# Fitting a helical minibinder to a ribonuclease P protein

The starting design was a 72-residue minibinder that laid two helices against its target, the protein component of ribonuclease P from Propionibacteriales.

Target sequence: MLPGPRRLKRPSDFGTTVRRGSRAATPTVVVHVGRSNLQDPPEFTRVGFVVSKKVGNAVTRNRVKRRLRHLASDLASPFVTDVVVRALPAAASEPQRLGDDLRDAWSRAFTKAASC

Starting binder: SEDEEYEILLEIYYMLIAIANRIDDALENDGGGDRANRRRLYRILDIIYNLMEIFEKLLARLERRRERRRQQ

A model of the two together, with the target as the first chain:
């Protein structure tokens, strides 16, 4: 579980992470990882989630977001930064893939961000 | 400019996402709270998701226009 201090909350931080960060995609999720040398880094890596109406109804969206929060809490962060995780429609229809997909996209995005 | 408009709309979109996440956290943490307040928060959350859908469609259209300009 991601406690409050480790959740990305500010809209500007979401925008910066998506626009200036490194991106990796899978069929169920897209992960954006902020730069390894942020000017004003947070104390801990923060993770924000994006789930749109395309994923499903309110029940489905909540279920996907909660599962992603749980899965992300187990992932190691090689350096302190901001991370944005976007659920794609397949996150709801193929939930069995979420764990592996998130781990894969997370790892690839962090690797790209480290070389920036 | 169109690029400035896109940037502003994108910022607003992430504000909506942040609000939705905050309401979601409040509902999760207040499992035994006032039923009227919880019902009100769910109604607000539905409005926020409807707005998010509108912005997603608008941003997608603008992104396609910006992509075409870069290819020309």

The first helix set Tyr14, Met15, Ile17 and Ala18 on a nonpolar patch formed by target Pro11, Phe14, Gly15, Val18 and Val50. Around it, acidic side chains from both helices met the target's lysines and arginines.

All structures and binding changes here were predicted by a computer, not measured. Each trial modified the best design so far, called the parent. Residues belong to the binder unless marked as the target's.

## The nonpolar patch and its polar rim

Trial 1 was Tyr14Phe/Asn21Lys/Ile48Val. Tyr14 lay on the patch, Asn21 hydrogen-bonded to target Lys65 and the backbone of target Phe49, and Ile48 had no lasting contact. The variant underperformed badly in silico and could not be placed reliably. Putting a lysine beside target Lys65 was a plausible cause, though not an isolated one.

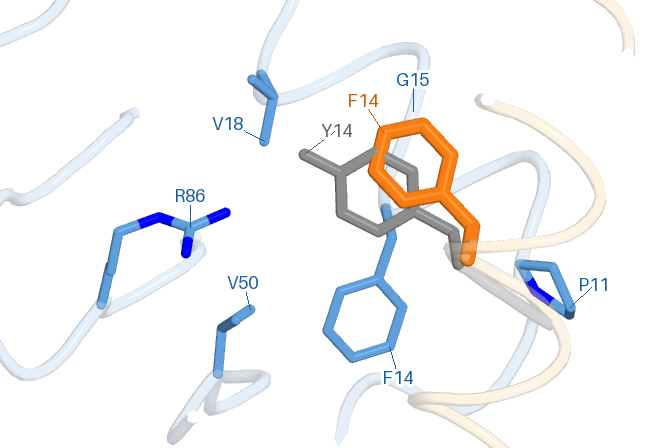
Tyr14Phe overlaid on the parent's pose near target Pro11, Phe14 and Val18, with the old side chain gray, the new one orange and target residues blue. These views use one predicted model apiece and draw its polar contacts as dashes; the text goes by what most predictions agree on, which may be fewer bonds.

Trial 2, Glu53Arg, replaced the second helix's salt-bridge partner for target Lys53. It greatly underperformed the parent, leaving the binding mode uncertain. The reversal probably turned attraction into repulsion.

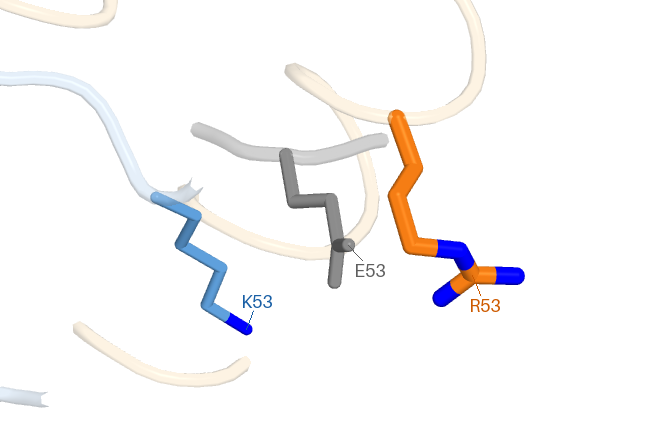
Glu53Arg beside target Lys53.

Trial 3, Tyr14His/Ala20Tyr/Asn21Val, changed the ring on the patch, an alanine without a steady partner and the hydrogen-bonding asparagine. It fell far behind in silico, with no dependable pose. Histidine is fairly polar for this patch, and valine cannot make side-chain hydrogen bonds; either may have mattered.

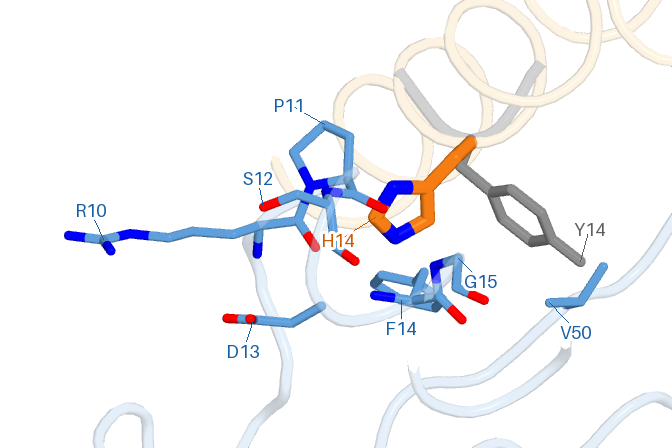
Tyr14His overlaid on the parent's pose near target Pro11, Phe14 and Gly15.

Trial 4 applied Tyr14Phe alone to the ring touching target Pro11, Phe14, Gly15 and Val18. This outperformed the parent in silico and took its place. Phenylalanine kept the same neighbors, suggesting that the site preferred a ring without a hydroxyl. It also implicated the other replacements in trial 1.

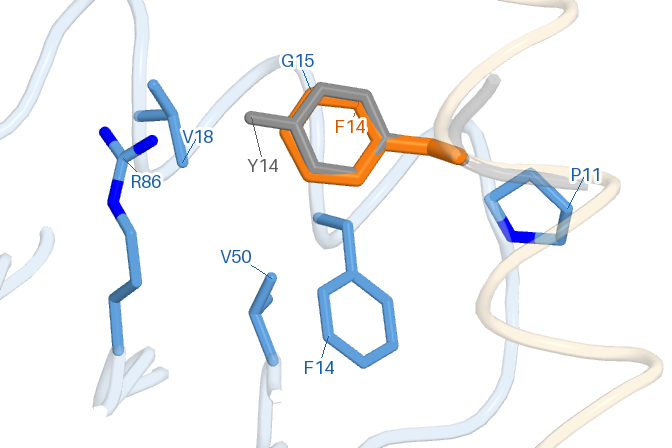
Tyr14Phe among target Pro11, Phe14, Gly15 and Val18.

In trial 5, Phe14Met exchanged that ring on the patch for a flexible chain. The design underperformed heavily in silico and had no trustworthy placement. Hydrophobicity alone was apparently insufficient without a broad, rigid face.

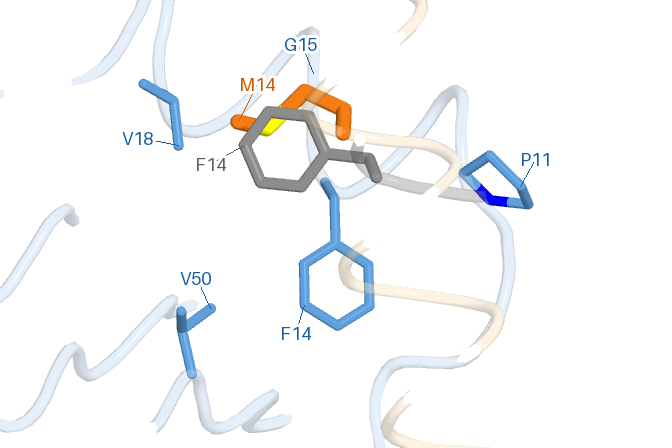
Phe14Met near target Pro11, Phe14 and Val18.

## Along the first helix

Trial 6, Glu7Arg/Asp24Lys, reversed two charges that paired with target Arg19 and Lys65, respectively. Predicted binding dropped sharply, and no convincing complex emerged. As in trial 2, positive side chains probably clashed with the basic surface.

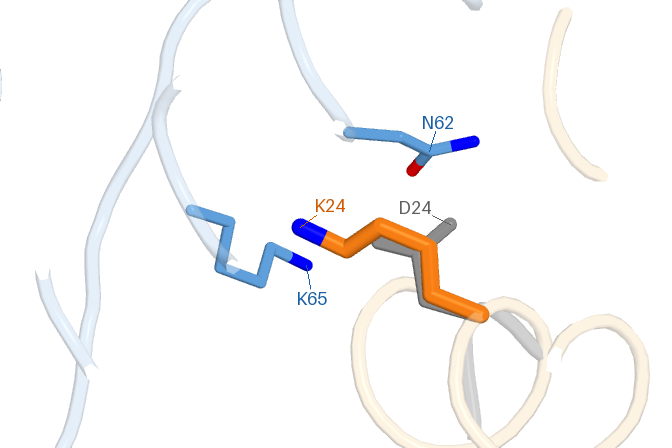
Asp24Lys overlaid on the parent's pose beside target Asn62 and Lys65.

Trial 7 was Glu11Tyr/Ala18Leu. Glu11 only grazed target Pro11, while Ala18 rested against it. The pair outperformed the parent in silico and was carried forward. Tyr11 now lay against the proline, Leu18 reached target Lys9, Arg10, Pro11 and Phe14, and Asn21 gained packing against target Lys65. Fuller coverage of the patch likely helped, though neither replacement was tested alone.

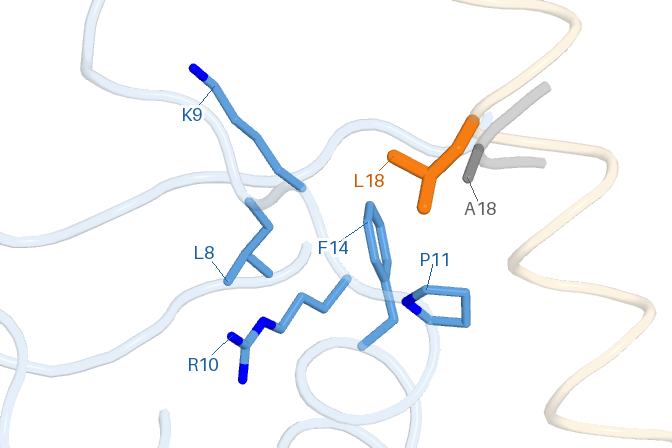
Ala18Leu among target Lys9, Arg10, Pro11 and Phe14.

Trial 8 combined Met15Ser/Asn37Val/Asp46Glu. Met15 by now just brushed target Pro11, and the other two had no stable partners. The variant tied with the parent in silico and was not kept. Contacts stayed as they were, consistent with peripheral roles.

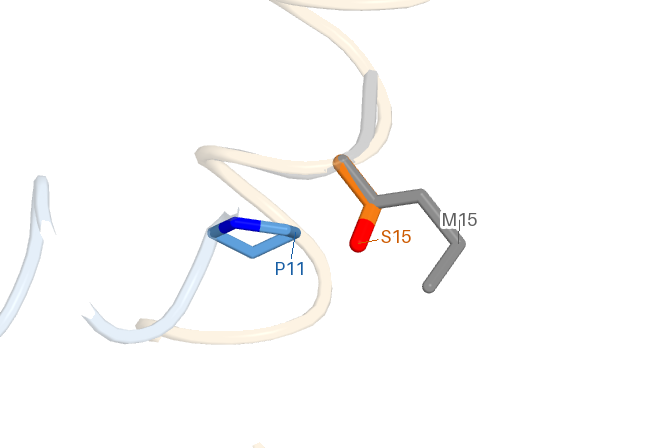
Met15Ser next to target Pro11.

Trial 9, Tyr13Gly, removed a ring that made only glancing contact with target Val50. It underperformed severely in silico, with no reliable pose. So light a contact does not explain the loss; glycine may have destabilized the helix or left a gap within the binder.

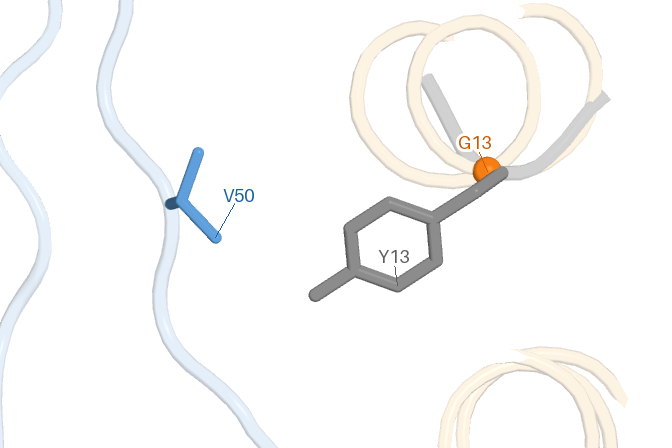
Tyr13Gly overlaid on the parent's pose near target Val50.

Trial 10, Phe14Trp/Asp24Ser/Glu56Ser, altered the ring on the patch, the salt bridge to target Lys65 and a faint contact with target Ser52. The combination underperformed by a wide margin in silico and could not be positioned with confidence. Losing two acids may have hurt, but this trial could not separate that from enlarging the ring.

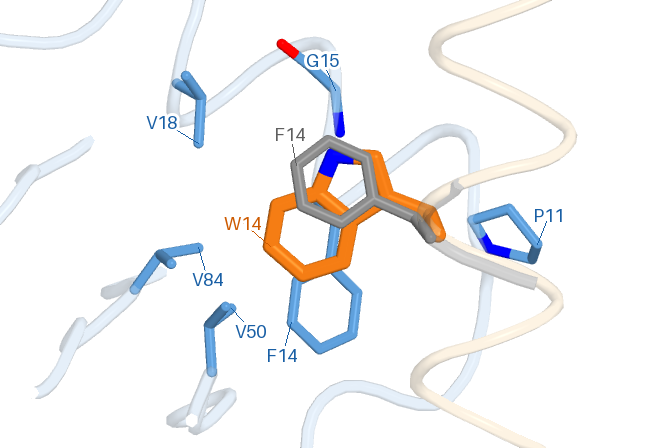
Phe14Trp overlaid on the parent's pose near target Pro11, Phe14, Val18 and Val50.

## Around target Pro11 and Val50

Trial 11 was Tyr11Phe/Met15Ser/Ile17Val. Tyr11 leaned on target Pro11, Met15 skimmed it, and Ile17 met target Val50. This set outperformed the parent in silico and succeeded it. Each new residue kept its predecessor's contact, and Tyr6 settled against target Arg19. A subtle improvement in fit was possible, but the contacts did not single out a cause.

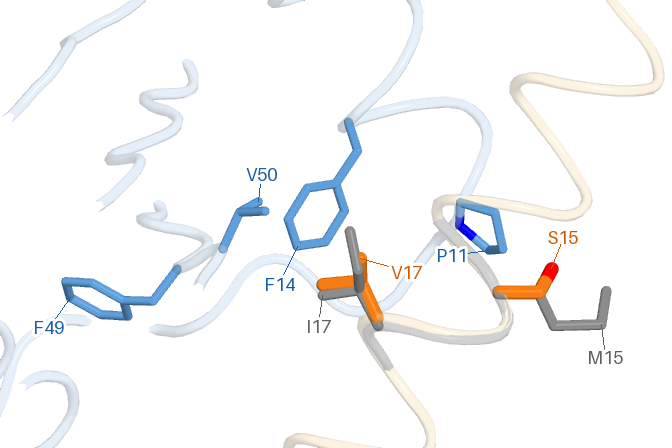
Ile17Val and Met15Ser near target Pro11, Phe14, Phe49 and Val50.

Trial 12 introduced Phe11Ile/Ala20Glu/Met52Leu. Phe11 covered target Pro11, while Ala20 and Met52 lightly touched target Lys65 and Val51, respectively. The result greatly underperformed in silico. Yet Ile11 contacted target Pro11 and Ser12, and Glu20 formed salt bridges with target Arg61 and Lys65. Tyr49 traded target Ser52 for target Ala58. These contacts offered no clear explanation, although losing the ring at position 11 may have contributed.

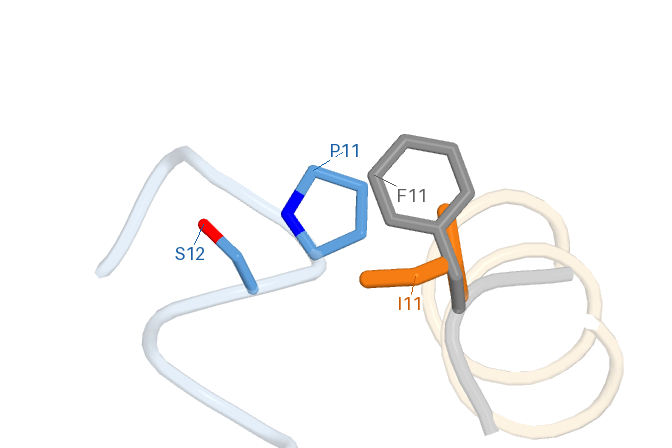
Phe11Ile beside target Pro11 and Ser12.

Trial 13, Glu7Asp/Phe14Asn/Leu45Ser, changed the salt bridge to target Arg19, the central ring and a leucine grazing target Ala58 and Arg61. It trailed the parent badly in silico. Asp7 scarcely reached target Arg19, and Asn14 lost target Gly15 and Val18. A small polar amide probably covered the patch poorly.

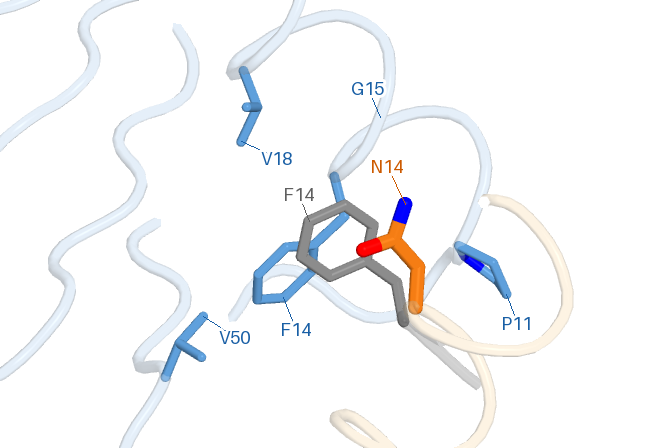
Phe14Asn near target Pro11, Phe14, Gly15 and Val18.

Trial 14 was Phe14Trp/Glu28Trp/Glu56His. Phe14 occupied the patch, Glu28 lay against target Arg66 and paired with target Arg69, and Glu56 brushed target Ser52. The variant underperformed in silico. Trp14 added target Val50 and Trp28 rested on target Asn62 and Arg66, but the salt bridge to target Arg69 vanished, as did the one from Glu53 to target Lys53. The binder's own Arg66 also came near target Arg19. Poorer charge pairing may have outweighed the added packing.

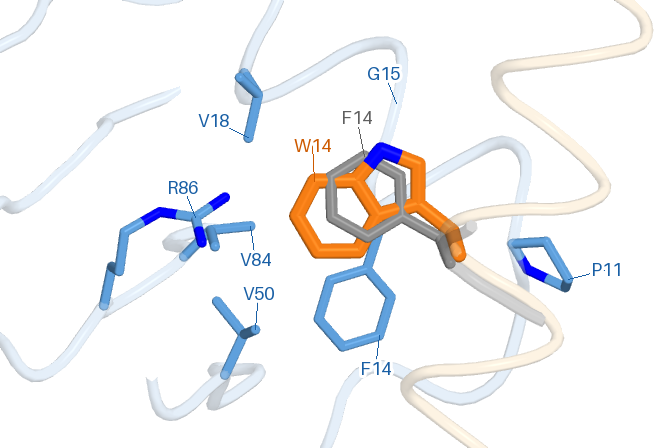
Phe14Trp among target Pro11, Phe14, Val18 and Val50.

Trial 15 isolated Phe14Trp at the ring on the patch. It roughly matched the parent in silico, so phenylalanine stayed. Tryptophan again reached target Val50, and Tyr13 and Asp24 gained hydrogen bonds to target Arg86 and Asn62, while Tyr6 left target Arg19. The larger ring seemed tolerated, pointing to its companion replacements in trial 14 and, less directly, trial 10.

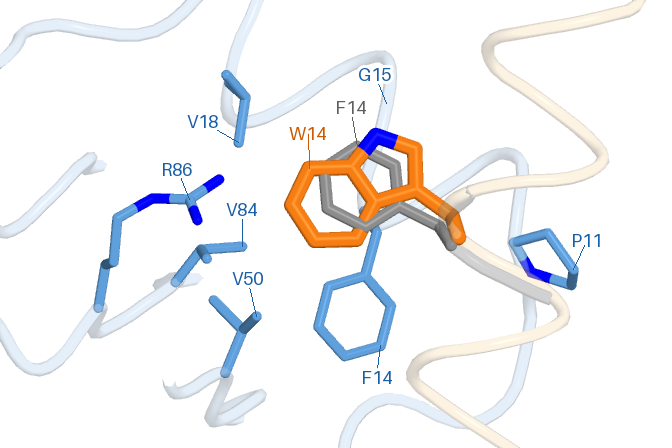
Phe14Trp with target Pro11, Phe14, Val18, Val50 and Arg86.

## Facing target Lys65, Arg19 and Lys53

Trial 16 made Val17Ile/Asn21Gln/Asp24His. Val17 touched target Val50, Asn21 hydrogen-bonded to target Phe49 and Lys65, and Asp24 paired with that lysine. The design underperformed markedly in silico. Gln21 lost both hydrogen bonds, and His24 exchanged the salt bridge for a hydrogen bond and packing with target Asn62. Since earlier parents had carried Ile17, the polar replacements were likelier causes of so large a drop.

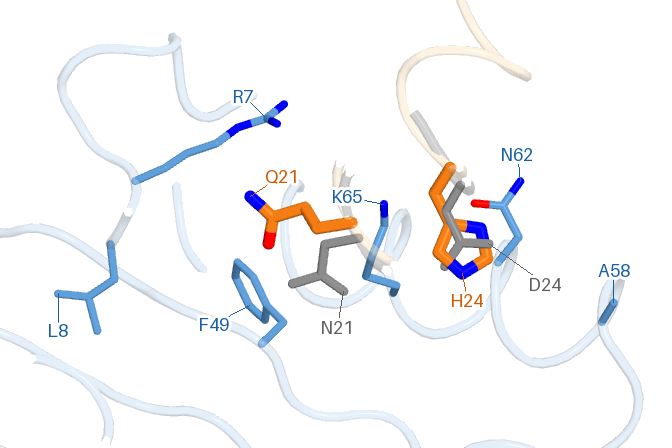
Asp24His and Asn21Gln near target Phe49, Asn62 and Lys65.

Trial 17 was Glu7Asp/Leu45Ser/Asn50Asp. Glu7 paired with target Arg19, Leu45 skimmed target Ala58 and Arg61, and Asn50 hydrogen-bonded to target Lys53. Performance in silico was about level, and the parent was retained. Asp7 held its salt bridge this time, and Asp50 formed one with target Lys53. With two of trial 13's replacements tolerated here, Phe14Asn became the likeliest source of that earlier loss.

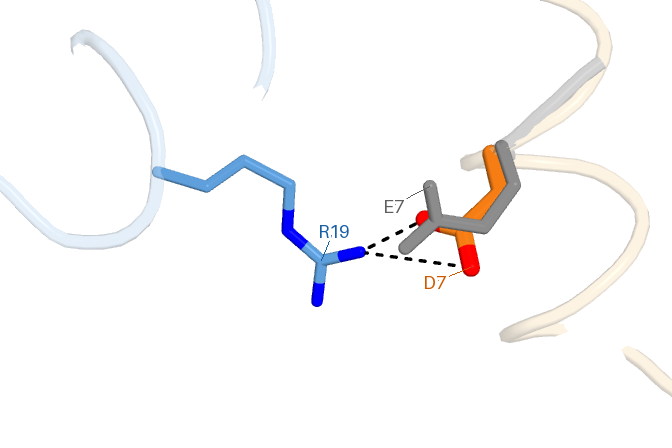
Glu7Asp beside target Arg19.

## The interface as a whole

The best design came from trial 11 and far outperformed the start in silico. Relative to that start, it carried Glu11Phe/Tyr14Phe/Met15Ser/Ile17Val/Ala18Leu.

Final binder: SEDEEYEILLFIYFSLVLIANRIDDALENDGGGDRANRRRLYRILDIIYNLMEIFEKLLARLERRRERRRQQ

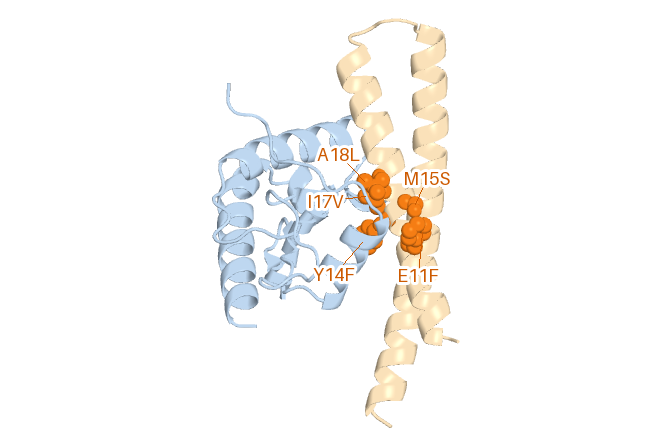
The final complex, with the target pale blue, the binder pale orange and side chains that differ from the start as orange spheres.

The predictions favored a nonpolar center built on an aromatic ring at binder position 14. Phenylalanine beat tyrosine, tryptophan did about as well as phenylalanine, and methionine did far worse. Around it, the preferred combination placed Phe11 and Leu18 against target Pro11 and Val17 against target Val50, though their separate contributions remained unresolved.

At the rim, the predictions favored keeping Asn21 for its hydrogen bonds, along with acids at positions 7, 24, 28 and 53 facing target Arg19, Lys65, Arg69 and Lys53, respectively. Only position 53 among these was tested alone. Tyr6, Leu10, Tyr42 and Tyr49 supplied further packing but were never varied.

The modelled results argued against positive charges opposite the target's basic residues, glycine at position 13 and small polar side chains at position 14. Extra contacts did not guarantee better predicted binding: every gain came from adjusting residues on the nonpolar patch while leaving the polar anchors in place.